The target was the ATP-cone domain of the transcriptional repressor NrdR from Deinococcus radiodurans.

Target sequence: LMVVKRSGVREAFNPDKLLRGLALASEKRPVEEAALRTFAYSFEDEVQGGEIPTEEIGRRAMTFLRPLDDVAYIRFASVYRDFDSLER

Starting antibody Fv: VH: QVQLQQSGPRLVRPSQTLSLTCAISGDSITNPLAVWSWIRQSPSRGLEWLGRTFYEEGFHNKYAVSVESRITVNPDTSRNQFTLQLNSVTPEDTALYYCARIVLDPSTQELSFYWGQGTLVTVSS VL: QSALTQPASVSGSPGQSITISCTGTSSNIGGNLNVHWYQQHPDKAPKVLLYEVDNRPSGVSSRFSGSKSGNTASLTISGLQAEDQADYHCQSDTANTGYVFGGGTKLTVL

Every structure and binding outcome described here was predicted by computation, and none was measured.

## Design 1: H:F54I

The first swap put isoleucine in place of H:F54 in CDR-H2, whose ring lay against the target's helical residues R66, D70 and Y73. (H: and L: mark the antibody's heavy and light chains, target residues have no prefix, and each chain is numbered sequentially.) It was expected to enhance affinity greatly, and this design became the incumbent, the best so far and the base for further swaps. Isoleucine kept D70 and Y73 but let go of R66, while H:L33 gained contact with A77. A smaller, branched side chain probably let the heavy chain settle more closely.

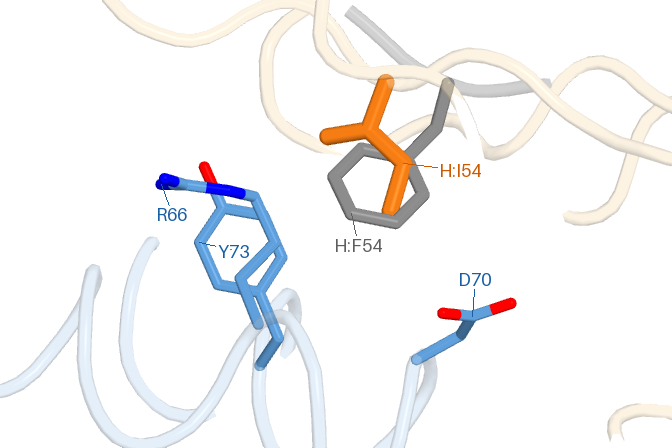
H:F54I is shown with the old side chain in gray, the new one in orange, and target residues R66, D70 and Y73 in blue. Each close-up shows one of several predicted models, with close polar atoms joined by dashes; a bond that most other predictions lack is treated as absent in the text.

## Design 2: L:N34A

In CDR-L1, L:N34 formed a hydrogen bond to the backbone of K28, in a target loop. Trimming it to alanine was expected to enhance affinity, and the swap was kept. Alanine only grazed K28, R29 and P30. The amide's hydrogen bond may not have repaid the cost of fitting a larger, polar group against this loop.

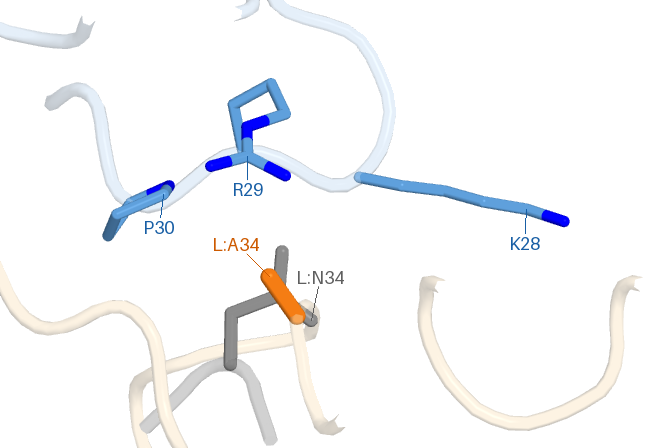
L:N34A is shown beside target residues K28, R29 and P30.

## Design 3: L:A95D

Aspartate replaced L:A95, a CDR-L3 residue in light contact with P30. This was expected to reduce affinity, so the incumbent stood. Aspartate brushed P30 and L68, and H:R52 lost its hydrogen bond to the R66 backbone. A charge beside two nonpolar residues was plausibly a poor match.

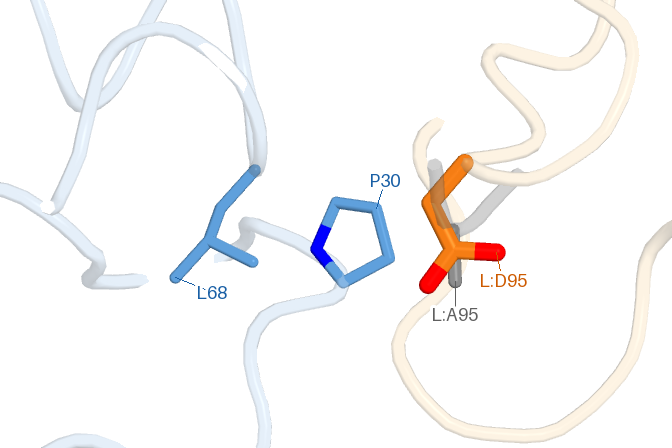
L:A95D is shown with target residues P30 and L68.

## Design 4: L:T97V

L:T97 in CDR-L3 lay at the edge of P67, L68 and D70. Valine, similar in shape, was expected to reduce affinity and was not adopted. It held no lasting contact with the target, suggesting that threonine's hydroxyl helped secure this loop against the target backbone.

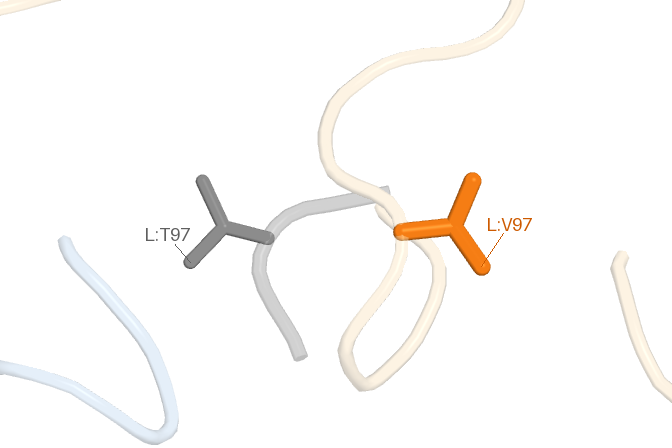
L:T97V is shown with the previous binder overlaid on the new pose and no target residue near enough to draw.

## Design 5: H:V103L

H:V103 in CDR-H3, which skimmed I74, was lengthened to leucine. Expected affinity was about the same, and the incumbent remained. Leucine found no consistent partner on the target, so the original contact probably mattered little.

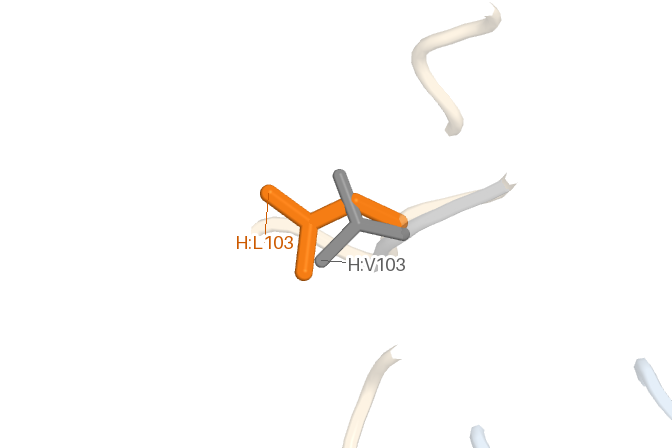
H:V103L is shown with no target residue in drawing range.

## Design 6: H:I54Y

Tyrosine was tried in place of H:I54, which rested on D70 and Y73. The swap was expected to reduce affinity sharply, and isoleucine stayed. Tyrosine lay against R66 and Y73 and hydrogen-bonded to R66, but H:R52 and H:H60 lost their own hydrogen bonds to that residue, and H:L33 left A77. Both aromatic residues at this position fared far worse than isoleucine, suggesting that a ring here kept its neighbors from their best placement.

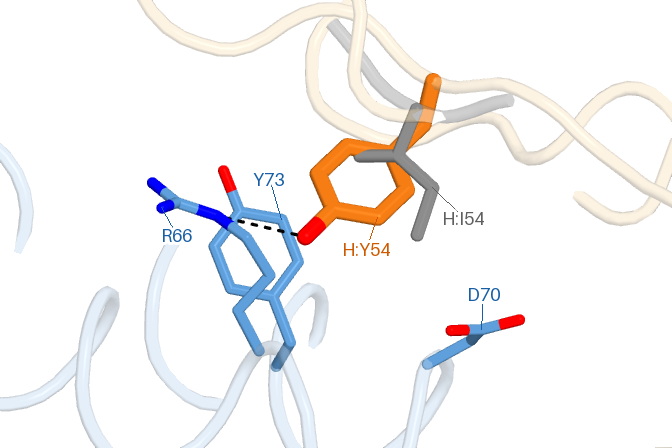
H:I54Y is shown among target residues R66, D70 and Y73.

## Design 7: L:A34G

Glycine removed the methyl group of L:A34, which grazed K28, R29 and P30. The loss was expected to reduce affinity, so alanine was retained. Glycine made a backbone hydrogen bond to the K28 backbone, and L:D93 gained contact with P30, while H:E57 lost a salt bridge to R59. Alanine may have offered a useful balance, less bulky than asparagine and less flexible than glycine.

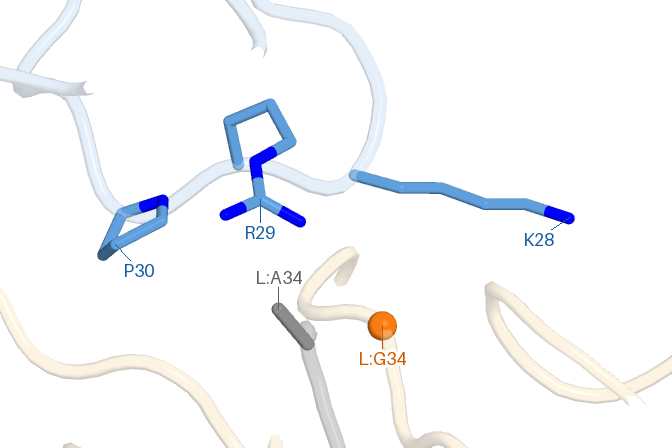
L:A34G is shown next to target residues K28, R29 and P30.

## Design 8: L:L33Q

In the incumbent, L:L33 of CDR-L1 leaned on K28. Glutamine there was expected to enhance affinity, and this design took over as incumbent. The new residue only brushed P30, and two salt bridges disappeared, H:E57 with R59 and L:D54 with K28. The contacts did not explain the gain, though a polar side chain may have better suited the edge of this charged loop.

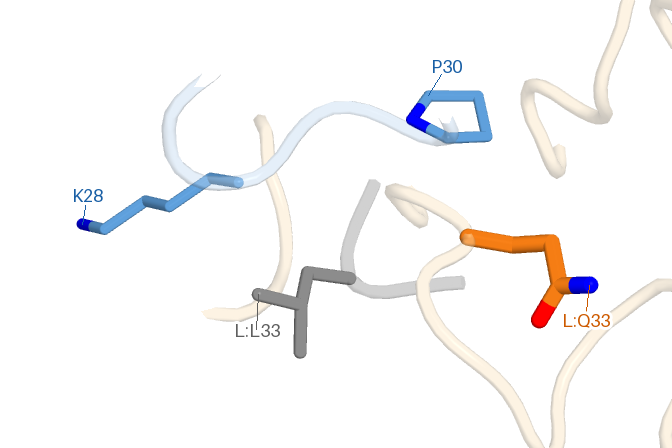
L:L33Q is shown with target residues K28 and P30.

## Design 9: L:D93A

L:D93 in CDR-L3 lay against R29 and formed a salt bridge with it. A swap to alanine was expected to reduce affinity greatly and was set aside. Alanine made only glancing contact with R29, P30 and D69, and L:N32 no longer rested on P30. The likely cause was the missing carboxylate, which had helped offset the arginine's charge in the interface.

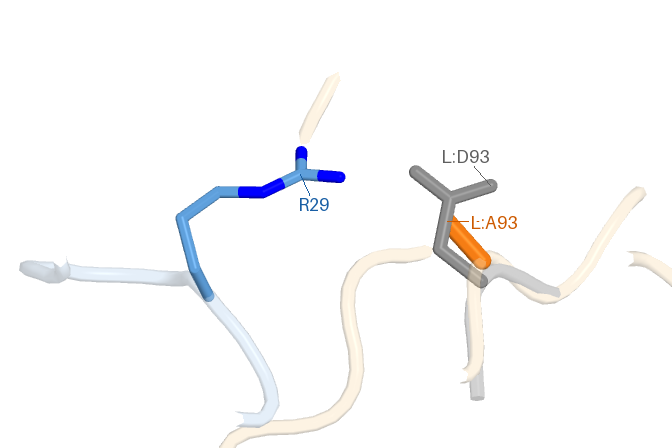
L:D93A is shown beside target residue R29.

## Design 10: L:N96S

Serine replaced L:N96 in CDR-L3, whose backbone was hydrogen-bonded to that of L68. This was expected to reduce affinity, leaving the incumbent in place. Serine kept no stable target contact. Although the bond belonged to the main chain, the asparagine side chain may have supported the loop shape that allowed it.

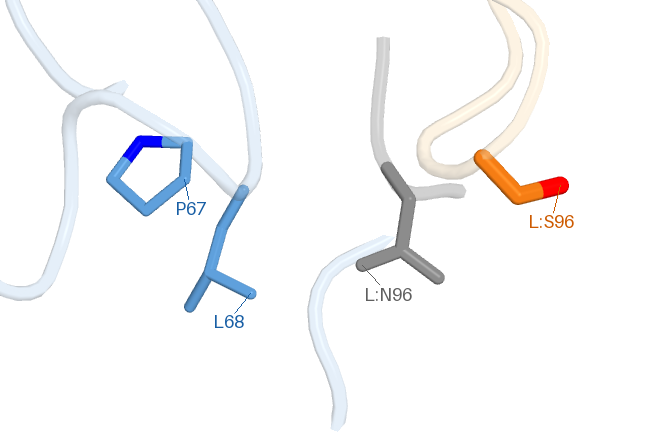
L:N96S is shown near target residues P67 and L68.

## Design 11: L:N32S

L:N32 in CDR-L1 rested on P30. Shortening it to serine was expected to leave affinity essentially unchanged, and asparagine stayed. Serine only skimmed P30, but L:Q33 settled against K28 and L:A34 formed a backbone hydrogen bond with it. These gains may have offset the looser fit.

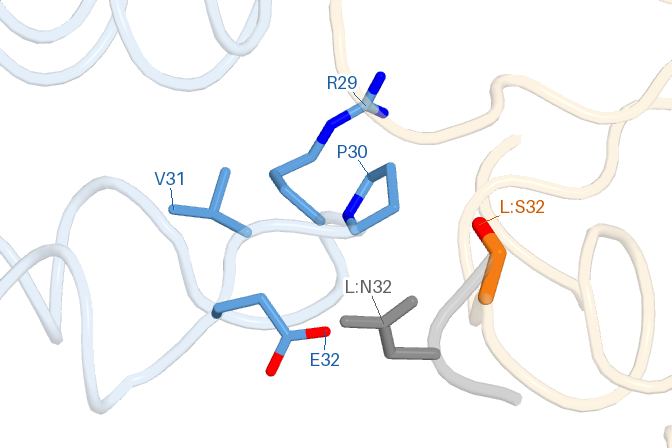
L:N32S is shown with target residues R29, P30, V31 and E32.

## Design 12: L:N32W

The same L:N32, with its contact to P30, was enlarged to tryptophan. Predicted affinity stayed level with the incumbent's, and the swap was not kept. Tryptophan spread across R29, P30, V31 and E32. L:Q33 lay against K28, and both it and L:A34 hydrogen-bonded to the K28 backbone. The extra contacts brought no evident benefit, perhaps because this largely polar loop offered little reward for being covered.

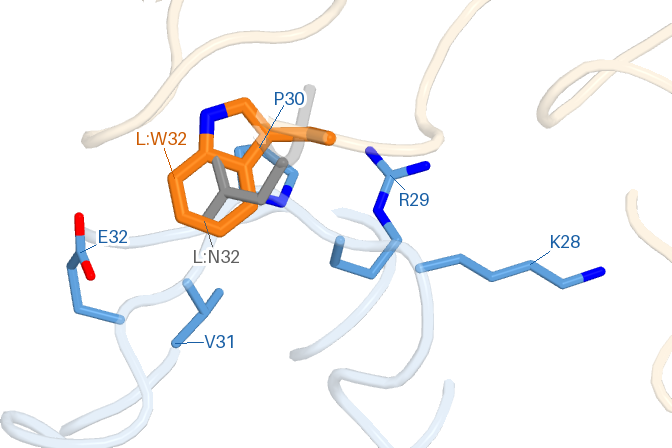
L:N32W is shown along target residues K28 through E32.

## Design 13: L:T94F

Phenylalanine replaced L:T94, a CDR-L3 residue that just reached P30. No appreciable change in affinity was expected, so the incumbent held. The ring likewise only grazed P30. L:Q33 and L:A34 gained contacts with K28, including backbone hydrogen bonds, while L:D93 fitted less closely against R29. The added bulk apparently found no pocket to fill.

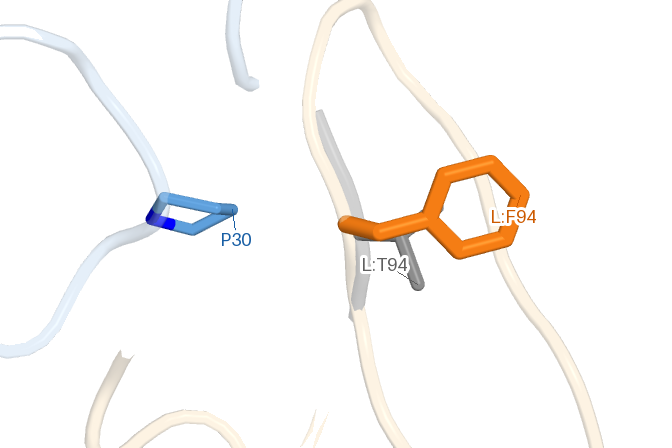
L:T94F is shown beside target residue P30.

## Design 14: L:N55Q

L:N55 in CDR-L2, in faint contact with K28, was extended to glutamine. The swap was expected to be neutral for affinity and was not carried forward. The contact remained faint, consistent with a peripheral position that accepted either amide.

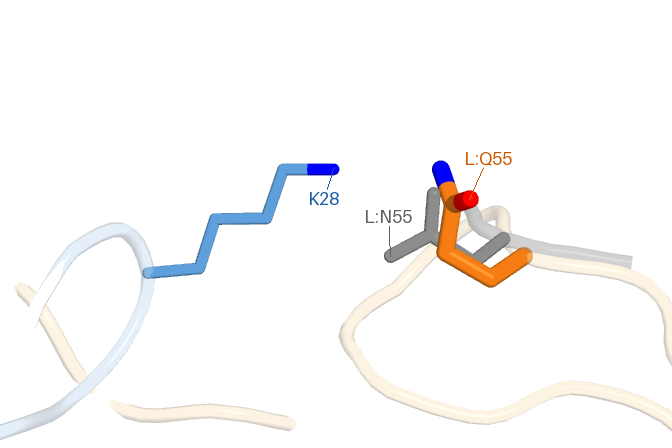
L:N55Q is shown near target residue K28.

## Design 15: L:N32P

Proline was placed at L:N32, where asparagine lay on P30. Expected affinity hardly moved, and the incumbent was retained. Proline preserved the P30 contact, and L:Q33 gained one with K28. With asparagine, serine, tryptophan and proline faring alike, the position seemed to depend little on side-chain identity.

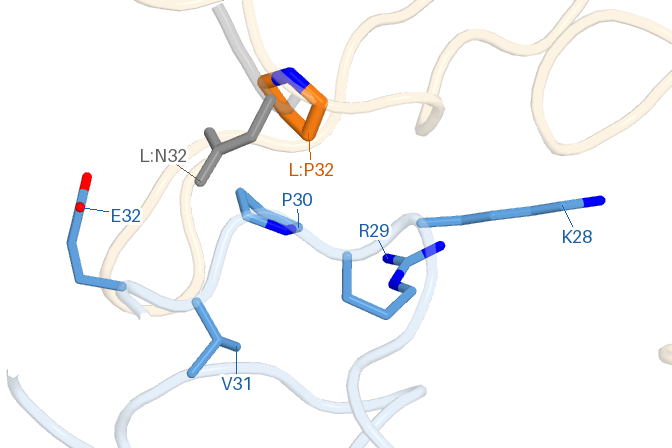
L:N32P is shown alongside target residues K28 through E32.

## Design 16: H:A34Y

H:A34 in CDR-H1 lightly touched I74. Tyrosine in its place was expected to reduce affinity, so alanine remained. Tyrosine still only brushed I74, and H:I54 picked up contact with R66. These contacts left the decline unexplained, although the large ring may have strained its own loop.

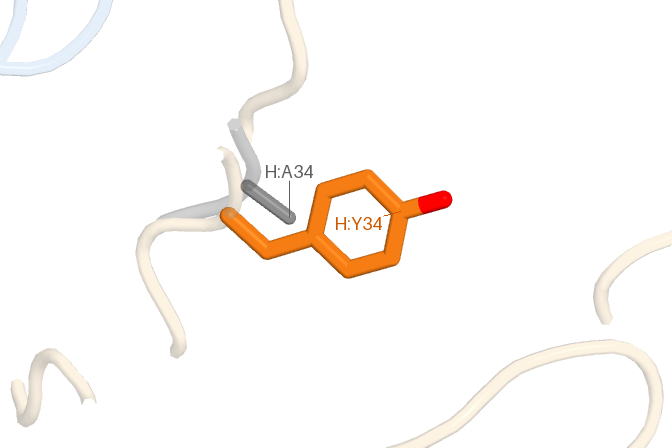
H:A34Y is shown with no target residue close enough to appear.

## Design 17: H:Y55Q

Glutamine replaced H:Y55, a CDR-H2 residue in marginal contact with Y73. Affinity was expected to stay much the same, and the incumbent was unchanged. Glutamine touched Y73 just as lightly, so the ring had probably contributed little.

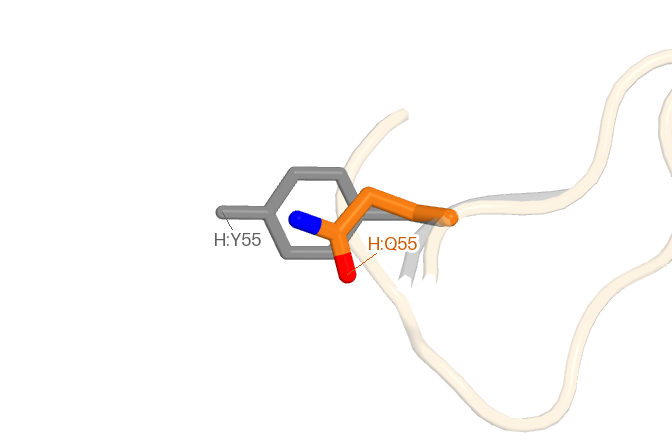
H:Y55Q is shown next to target residue Y73.

## The final design and what the predictions favored

The best design overall was design 8, carrying H:F54I + L:N34A + L:L33Q, which together were expected to enhance affinity greatly over the start.

Final sequence: VH: QVQLQQSGPRLVRPSQTLSLTCAISGDSITNPLAVWSWIRQSPSRGLEWLGRTIYEEGFHNKYAVSVESRITVNPDTSRNQFTLQLNSVTPEDTALYYCARIVLDPSTQELSFYWGQGTLVTVSS VL: QSALTQPASVSGSPGQSITISCTGTSSNIGGNQAVHWYQQHPDKAPKVLLYEVDNRPSGVSSRFSGSKSGNTASLTISGLQAEDQADYHCQSDTANTGYVFGGGTKLTVL

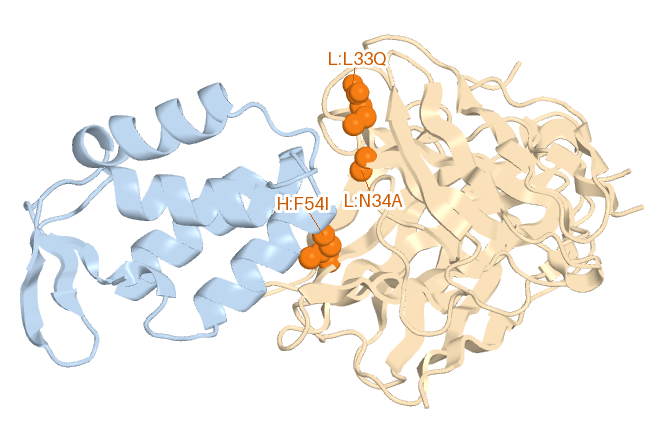
The whole final complex is shown with the target in pale blue, the binder in pale orange, and the side chains changed by H:F54I + L:N34A + L:L33Q as orange spheres.

On the target's helical surface, the predictions favored aliphatic side chains: H:I54 against D70 and Y73, H:L33 against A77 and S78, H:V35 against D70 and I74, H:L104 against I74 and R75, and H:L111 against V71. Polar partners accompanied them, with H:R52 and L:Y99 engaging D70, and H:R52, H:E56 and H:H60 engaging R66. Of these positions only H:54 was varied, so the roles of the others rested on the modelled structure alone.

The basic R29 called for acidic partners. L:D93 could not be cut to alanine without a large predicted loss, and L:E52 bridged to both R29 and R75. The predictions also favored keeping L:N96 and L:T97, which in the final model hydrogen-bonded to the target backbone at L68, with L:T97 also bonding to that of P67. Beside K28 to P30, they preferred alanine at L:34 and glutamine at L:33, whereas L:32, L:55, L:94, H:55 and H:103 tolerated the swaps tried.

The choices to avoid were phenylalanine or tyrosine at H:54, tyrosine at H:34, aspartate at L:95, and glycine or asparagine at L:34. Predicted affinity appeared to depend more on well-fitting side chains and a few well-placed polar bonds than on simply adding contacts.